# Minibinder variants against a bacterial acetyltransferase

An arginine stood out among the leucines and isoleucines of the N-terminal helix of the target, a bacterial acetyltransferase. A 79-residue minibinder was modelled against this helix and the neighbouring loops, facing them with its first two helices.

Target sequence: MLKLLIFRIKWRIKNKSNSTIPRRIFNRNVVSVGKYTYGSLNIFTYGSENEGLEIGSYVSIASGVKFILGGNHHLDTISNFPIKNKVLFQSCVESTSKGKIKIEDDVWIGTDSIILSGVTIGQGAVVGAGSVVSKSVPPYAIVVGNPAKVLKYRFSNDIIEELIKIDYKLIDKKFIENNIYYFDKNAKIEDIKKIVDELNKS

Starting binder sequence: GLMALYEAYLEKAAEVLEEQYRRDRERYGEAADDIVDRKMDAISYIFTDLYHMMTEGTGADRRFAERYMRAELARLRAL

The two are predicted to dock like this:
Amino acid sequence: MLKLLIFRIKWRIKNKSNSTIPRRIFNRNVVSVGKYTYGSLNIFTYGSENEGLEIGSYVSIASGVKFILGGNHHLDTISNFPIKNKVLFQSCVESTSKGKIKIEDDVWIGTDSIILSGVTIGQGAVVGAGSVVSKSVPPYAIVVGNPAKVLKYRFSNDIIEELIKIDYKLIDKKFIENNIYYFDKNAKIEDIKKIVDELNKS
Amino acid sequence: GLMALYEAYLEKAAEVLEEQYRRDRERYGEAADDIVDRKMDAISYIFTDLYHMMTEGTGADRRFAERYMRAELARLRAL
Repeated sequence: MLKLLIFRIKWRIKNKSNSTIPRRIFNRNVVSVGKYTYGSLNIFTYGSENEGLEIGSYVSIASGVKFILGGNHHLDTISNFPIKNKVLFQSCVESTSKGKIKIEDDVWIGTDSIILSGVTIGQGAVVGAGSVVSKSVPPYAIVVGNPAKVLKYRFSNDIIEELIKIDYKLIDKKFIENNIYYFDKNAKIEDIKKIVDELNKS
Repeated sequence: GLMALYEAYLEKAAEVLEEQYRRDRERYGEAADDIVDRKMDAISYIFTDLYHMMTEGTGADRRFAERYMRAELARLRAL
């Protein structure tokens, strides 16, 4: 109890720009979170050297979401059992990771979804509730299921090509206040171009 | 100083929370896990605000933080 509480406080002190809440103790040096992102950080680590999690800005993380950074067993060996660790009592990490999880900006991860190691969830994508993401998700795609598969895209290709140009790291509260009209309406190519032009004037 | 008071308050708050969790676990089972998690979240924001008042705040902020922590620590010790 005390260790987790202290960890949450240290996390909050270093993460003033977002509202994320660690649910487990993890190595803070391999986890980063961008501004305005909110939700629970239920992160599972297994000790592999290539484990990591990078979460961008303006990401919505619903309740029950899990980030599984490793823990893969070897499937091409005679046994998939961690014999060195569990039978021979060697202090080693036998499981593997497919690498860092990257959640790009403006992503929405629905309730009870599971994100597996090595995937990138592209900017503006949506992960439907209860999904298991084992493969990278294209920008602005909506994925559902286990394994998660693209159900559809939020917009037509021409709109997505303009939306991808938005760098969410450049958007702050003042920019939103001055440009709220564009954020409060359905996406149109000309409005997206205006937002991109305004962001690039900085 | 203020940091020693902060650490004493944090330690006592965690002890009280742990005891509350034990009682809640006996009464409510697994539902107590959600209850304690929400309480830890609230506590973490309080201690983060206090930390910033102490290290980055004005003299008035530091005086407020000291008064608040002394009152809370006394309350928790009386439980």

Every complex described here was modelled, and every binding outcome was predicted from those models rather than measured.

## 1. Val36Met/Thr48Phe

On binder helix 2, Val36 touched target Met1, and Thr48 lay against target Arg12 and Ile13. The prediction was that Val36Met/Thr48Phe, if tested, should come out behind the starting design, which remained the running best. The variant could not be placed reliably on the target. Either larger side chain may have crowded the interface, but their effects were not separated.

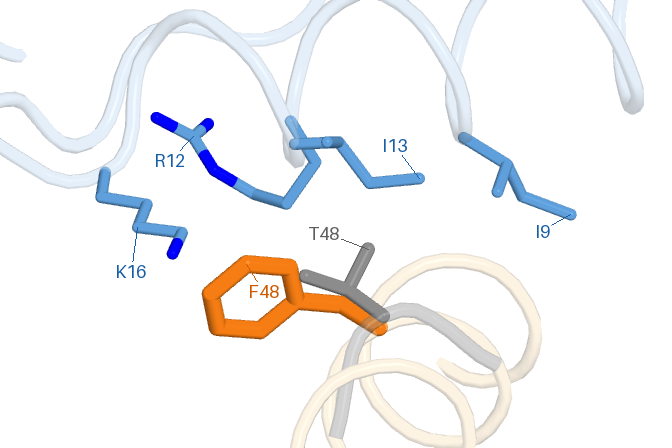
Thr48Phe is shown with the old side chain in gray, the new one in orange, and target Ile9, Arg12, Ile13 and Lys16 in blue. Dashes in these pictures mark polar contacts in a single prediction; the discussion ignores those that don't recur across predictions.

## 2. Glu18Met

Glu18, on binder helix 1, rested against target Met1. For Glu18Met, the direction of predicted binding was downward, and the edit was dropped. No dependable bound arrangement emerged, so there were no new contacts to explain the loss.

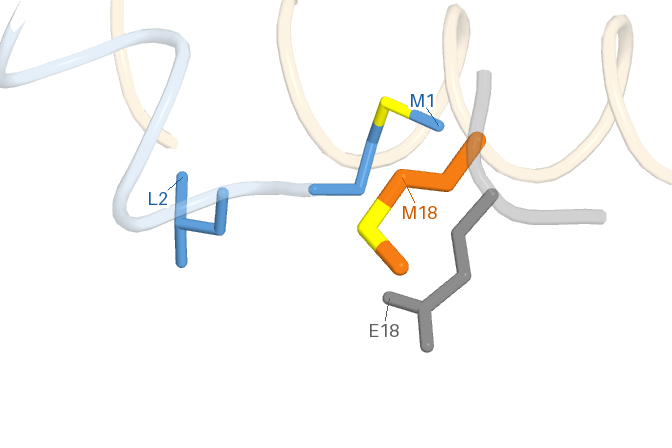
Glu18Met is shown beside target Met1 and Leu2.

## 3. Ile43Leu/Ser44Ala

In the middle of binder helix 2, Ile43 contacted target Leu5, while Ser44 met target Arg8 and Ile9. Given Ile43Leu/Ser44Ala, the model expected improved binding, and both edits entered the running best. The new residues kept the same partners. Leucine and alanine both favor helices more than the residues they replaced, and alanine avoids burying a hydroxyl against nonpolar atoms. Either effect could have helped, and neither edit was tried alone.

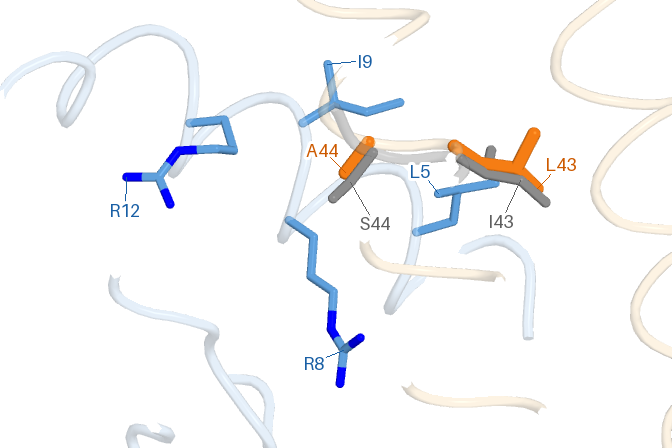
Ile43Leu/Ser44Ala is shown with target Leu5, Arg8, Ile9 and Arg12.

## 4. Met40Phe

Met40, on binder helix 2, sat among target Met1, Leu4, Leu5 and Arg8. If tested, Met40Phe was expected to fall far behind the running best, and it was not kept. Modelling gave no trustworthy complex. A flexible methionine can bend to fit between several neighbours, and a rigid ring probably could not occupy the same space.

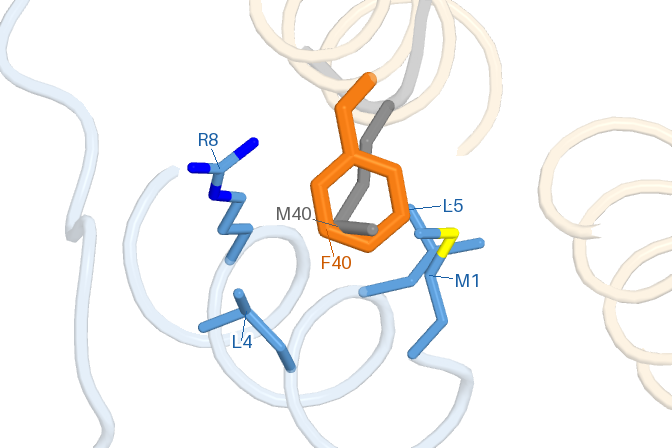
Met40Phe is shown among target Met1, Leu4, Leu5 and Arg8.

## 5. Glu11Leu

Glu11, on binder helix 1, had no consistent contact with the target. With Glu11Leu, predicted binding moved upward, and the edit was carried forward. The new leucine touched target Leu2. Replacing a carboxylate with a hydrocarbon likely extended the binder's nonpolar face toward that residue, although the contact did not appear in every later model.

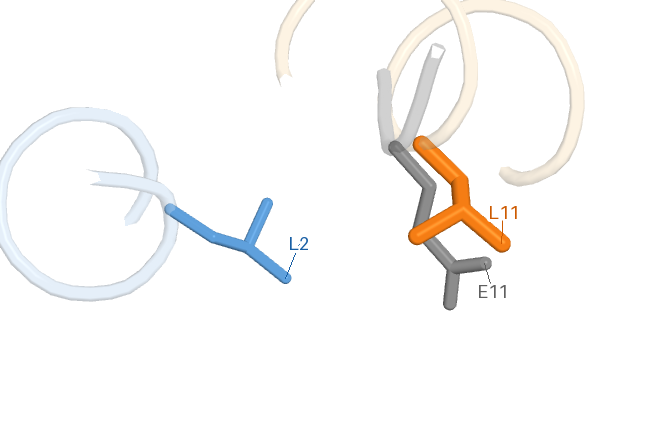
Glu11Leu is shown next to target Leu2.

## 6. Ala14His

One turn along binder helix 1, Ala14 touched only target Leu2. Given Ala14His, the model expected stronger binding, and this variant became the running best. The histidine lay against target Met1 and Leu2 and hydrogen-bonded to the Leu2 backbone. Elsewhere, binder Asp41 gained a salt bridge to target Arg8, while binder Met40 lost contact with target Leu4. The ring plausibly filled space that alanine had left empty. The hydrogen bond came and went in later models, making it a less certain explanation.

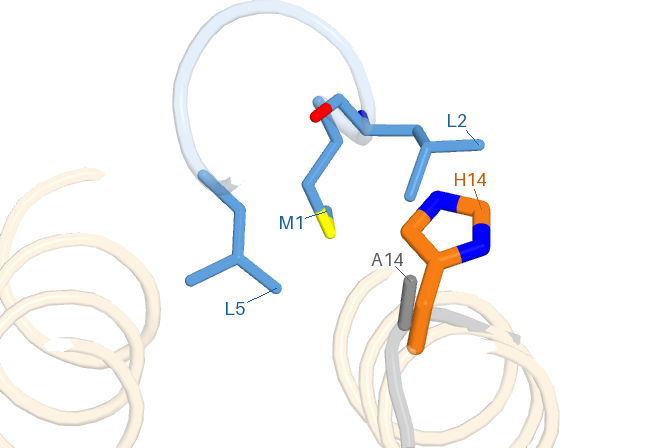
Ala14His is shown with target Met1, Leu2 and Leu5.

## 7. Thr48Ala

Thr48, on binder helix 2, still lay against target Arg12 and Ile13. The calculation put Thr48Ala ahead of the running best, and the edit was retained. Alanine kept both partners, and binder Met40 regained target Leu4. A smaller, helix-favoring residue may have let the helices settle together more comfortably. That reading also fitted the poorer result of the pair containing Thr48Phe.

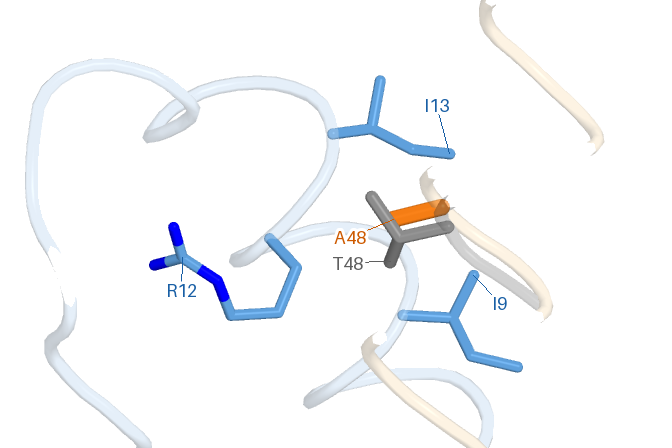
Thr48Ala is shown facing target Ile9, Arg12 and Ile13.

## 8. His52Thr

Farther along binder helix 2, His52 touched target Ile13 and hydrogen-bonded to its backbone. For His52Thr, predicted binding showed no clear movement in either direction, so histidine stayed. Threonine instead contacted target Lys16 and formed a hydrogen bond with it. One polar interaction seemed to have been traded for another of similar value at the edge of the site.

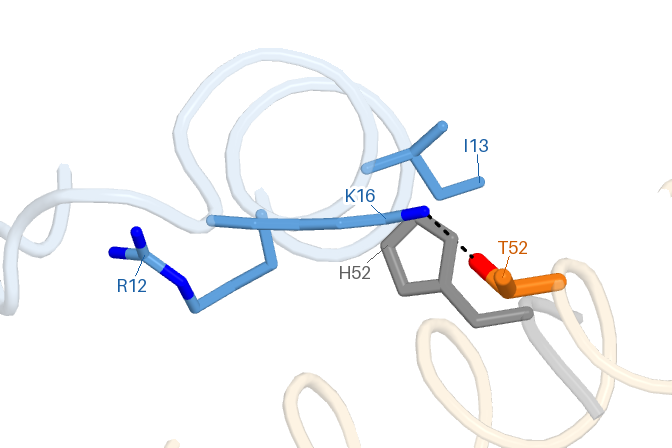
His52Thr is shown near target Arg12, Ile13 and Lys16.

## 9. Glu18Gly

Glu18Gly removed the helix 1 side chain that rested on target Met1. Given this edit, the model expected diminished binding, and glutamate was kept. Glycine only grazed Met1, and binder Val36 also lost its contact there. Lost packing and a more flexible helix were plausible causes. Since methionine had also fared worse here, length alone did not seem sufficient, and glutamate's polarity may have mattered.

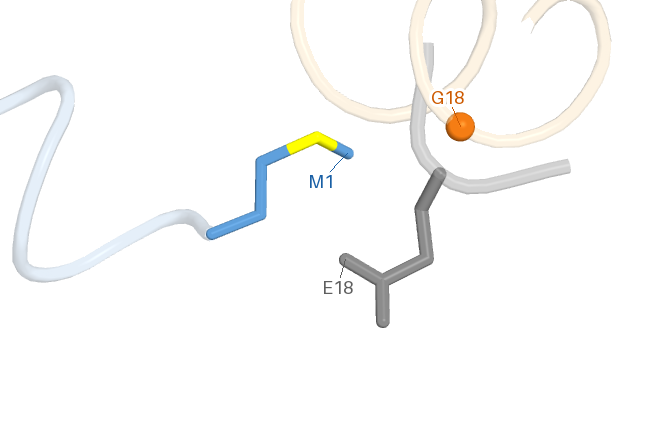
Glu18Gly is shown beside target Met1.

## 10. Leu17Gln/Phe47Leu

Leu17, on binder helix 1, touched target Met1, and Phe47, on helix 2, covered target Ile9. If tested, Leu17Gln/Phe47Leu was predicted to finish far behind the running best, and neither edit was adopted. Gln17 had no stable target partner, whereas Leu47 still reached Ile9. Binder Leu10, Tyr21 and Ala48 lost contact with target Leu5, Met1 and Ile13, respectively, although binder Leu11 picked up target Leu2 and binder His14 picked up Leu5. Added polarity at one position or reduced bulk at the other may have unsettled packing across the face.

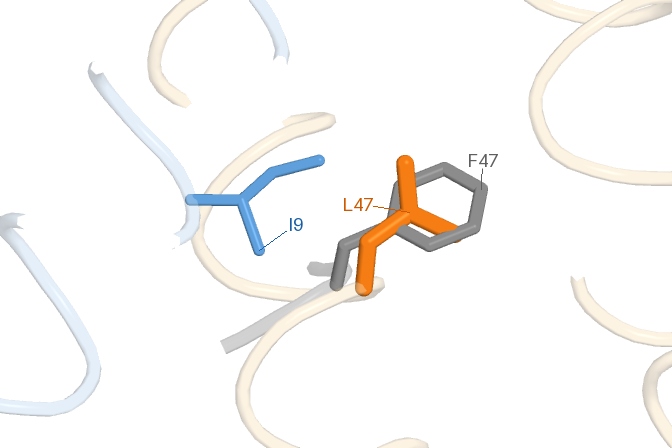
Phe47Leu is shown against target Ile9.

## 11. Asp37Met/Met40Val

On binder helix 2, Asp37 formed salt bridges with target Arg8 and Arg23, plus a backbone hydrogen bond to Arg8. Binder Met40 contacted target Met1, Leu4 and Leu5. With Asp37Met/Met40Val, predicted binding went sharply downward, and the pair was set aside.

Met37 touched target Leu4 but made none of the aspartate's polar interactions, and Val40 reached only Met1 and Leu5. Binder His14 recovered its hydrogen bond to the target Leu2 backbone. Loss of charge pairing was a likely cost, though the shorter, branched valine could also have contributed.

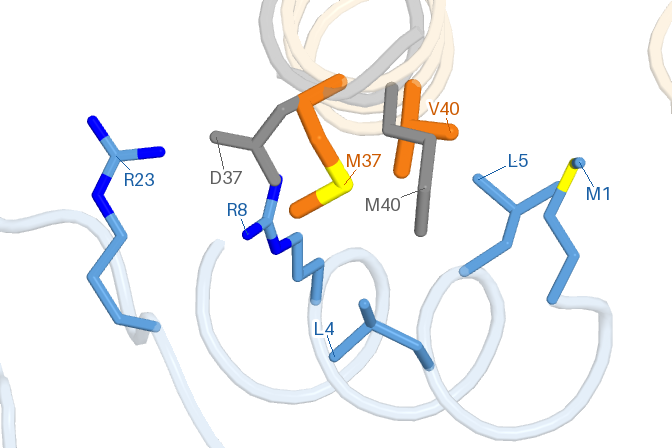
Asp37Met/Met40Val is shown with target Met1, Leu4, Leu5, Arg8 and Arg23.

## 12. Tyr21Met/Tyr51Trp

At opposite ends of the interface, Tyr21 on binder helix 1 touched target Met1, and Tyr51 on helix 2 touched target Ile13. Given Tyr21Met/Tyr51Trp, the model expected weaker binding, so both tyrosines remained. Each replacement kept its predecessor's partner, and the contacts did not explain the decline.

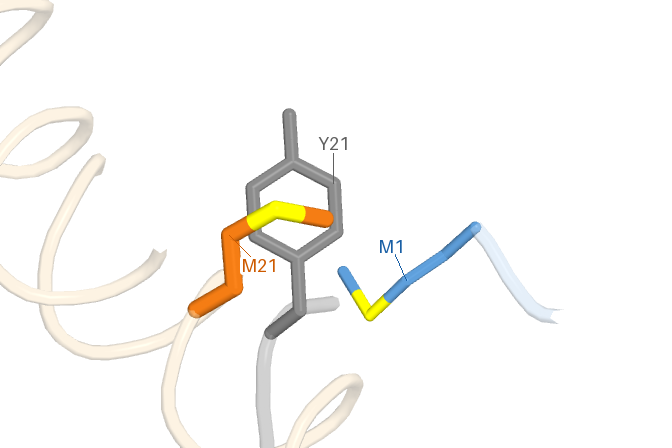
Tyr21Met is shown next to target Met1.

## 13. Ala44Thr

Ala44, on binder helix 2, sat against target Arg8 and Ile9. Put to a test, Ala44Thr was expected to trail the running best, and it was not carried forward. Threonine kept those partners and added target Arg12. However, binder Asp37 lost its backbone hydrogen bond to Arg8, and binder Ala48 lost target Ile13. The branched side chain may have acted as a wedge, adding a local contact while loosening those on either side.

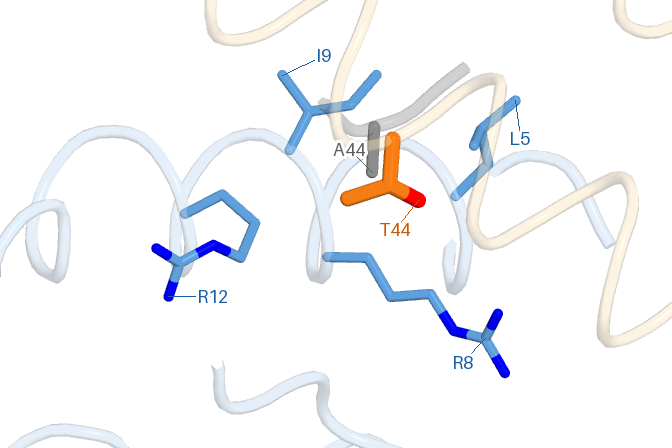
Ala44Thr is shown with target Leu5, Arg8, Ile9 and Arg12.

## 14. Ala44Gly

At the same binder position, Ala44Gly removed the methyl group that met target Arg8 and Ile9. The direction of computed binding was steeply downward, and alanine stayed. The binder shifted on the target, leaving glycine in only glancing contact with target Arg12 and Ser19, while binder Met40 lost target Met1 and Leu4. Alongside the serine and threonine variants, this suggested that a methyl group filled the space and steadied the helix without crowding it.

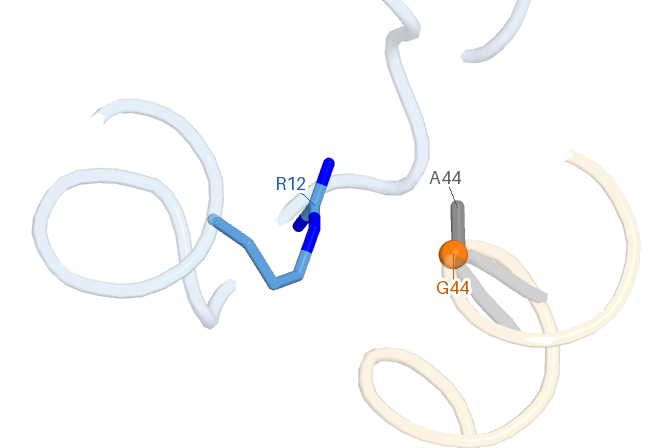
Ala44Gly is shown near target Arg12, with the previous binder superimposed on the new pose.

## 15. Asp41Trp/Ala48Trp

On binder helix 2, Asp41 formed a salt bridge with target Arg8 and touched target Ile21, while Ala48 met target Arg12 and Ile13. Given Asp41Trp/Ala48Trp, the model expected greatly diminished binding, and the running best was unchanged. No convincing placement on the target was found. The pair removed a negative charge and added two bulky rings to a close-fitting face, and either change could have disrupted the complex.

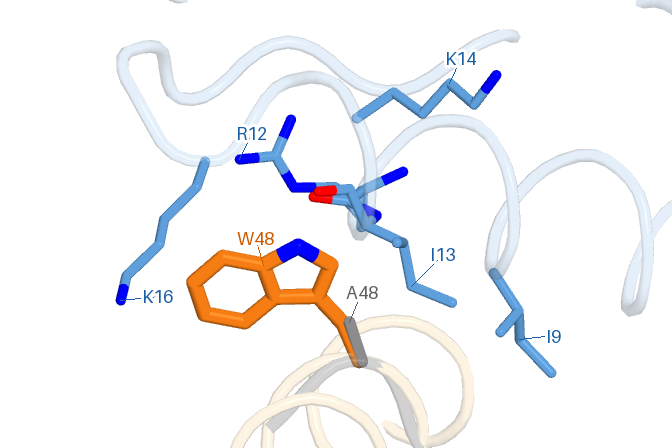
Ala48Trp is shown with target Ile9, Arg12, Ile13, Lys14 and Lys16, with the variant superimposed on the earlier design's pose.

## 16. His14Phe/Asp37Glu

His14, on binder helix 1, lay against target Met1 and Leu2. Asp37, on helix 2, paired with target Arg8 and Arg23 and made a backbone hydrogen bond to Arg8. If tested, His14Phe/Asp37Glu was predicted to come out ahead of the running best, and both edits were kept.

Phe14 reached target Leu5 as well as Met1 and Leu2, and Glu37 preserved both salt bridges without the backbone hydrogen bond. Binder Leu10 lost Leu5, and binder Leu17 and Tyr21 lost Met1. The phenyl ring may have taken over some of their packing, but its contribution could not be separated from that of the longer acid.

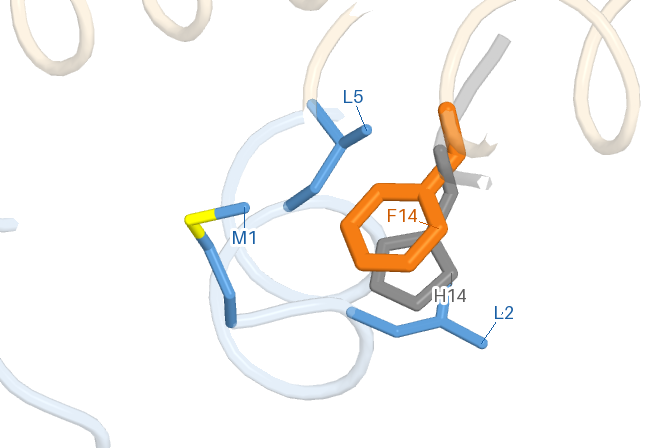
His14Phe is shown among target Met1, Leu2 and Leu5.

## The best design and what the predictions favored

The variant from trial 16 was the overall best, with predicted binding far better than the start and a confidently modelled interface. Relative to the start, it carried Glu11Leu/Ala14Phe/Asp37Glu/Ile43Leu/Ser44Ala/Thr48Ala.

Final binder sequence: GLMALYEAYLLKAFEVLEEQYRRDRERYGEAADDIVERKMDALAYIFADLYHMMTEGTGADRRFAERYMRAELARLRAL

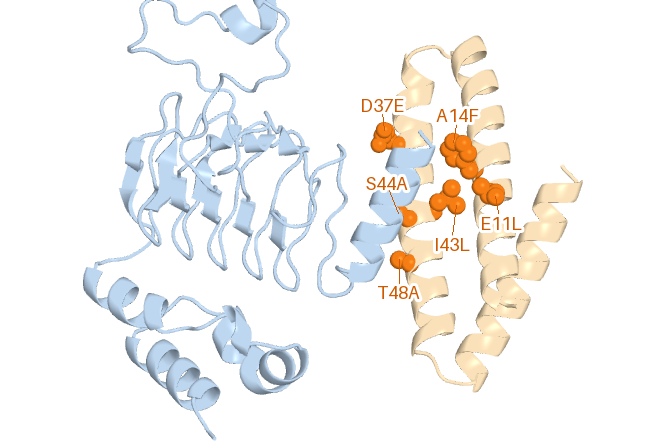
The whole final complex is shown with the target in pale blue, the binder in pale orange, and side chains that differ from the start as orange spheres.

The predictions favored nonpolar cover for target Met1, Leu2, Leu4 and Leu5, supplied by an aromatic ring at binder position 14, a flexible methionine at 40 and leucine at 43. Leucine was also favored at 11, although it had no steady contact in the final model. Where binder helix 2 ran along target Arg8, Ile9, Arg12 and Ile13, alanine was preferred at 44 and 48, flanked by the retained rings of binder Tyr45, Phe47 and Tyr51. Acidic residues at binder positions 37 and 41 complemented target Arg8 and Arg23, though the evidence for both came from paired edits. Glutamate was the best residue tried at binder position 18, while 52 accepted histidine or threonine.

The predictions argued against glycine at binder positions 18 and 44, methionine at 18, threonine at 44 and phenylalanine at 40. With less certainty, since the edits came in pairs, they also disfavored large rings at 48, removal of either acid facing the arginines, and reduced nonpolar packing at 17 and 47.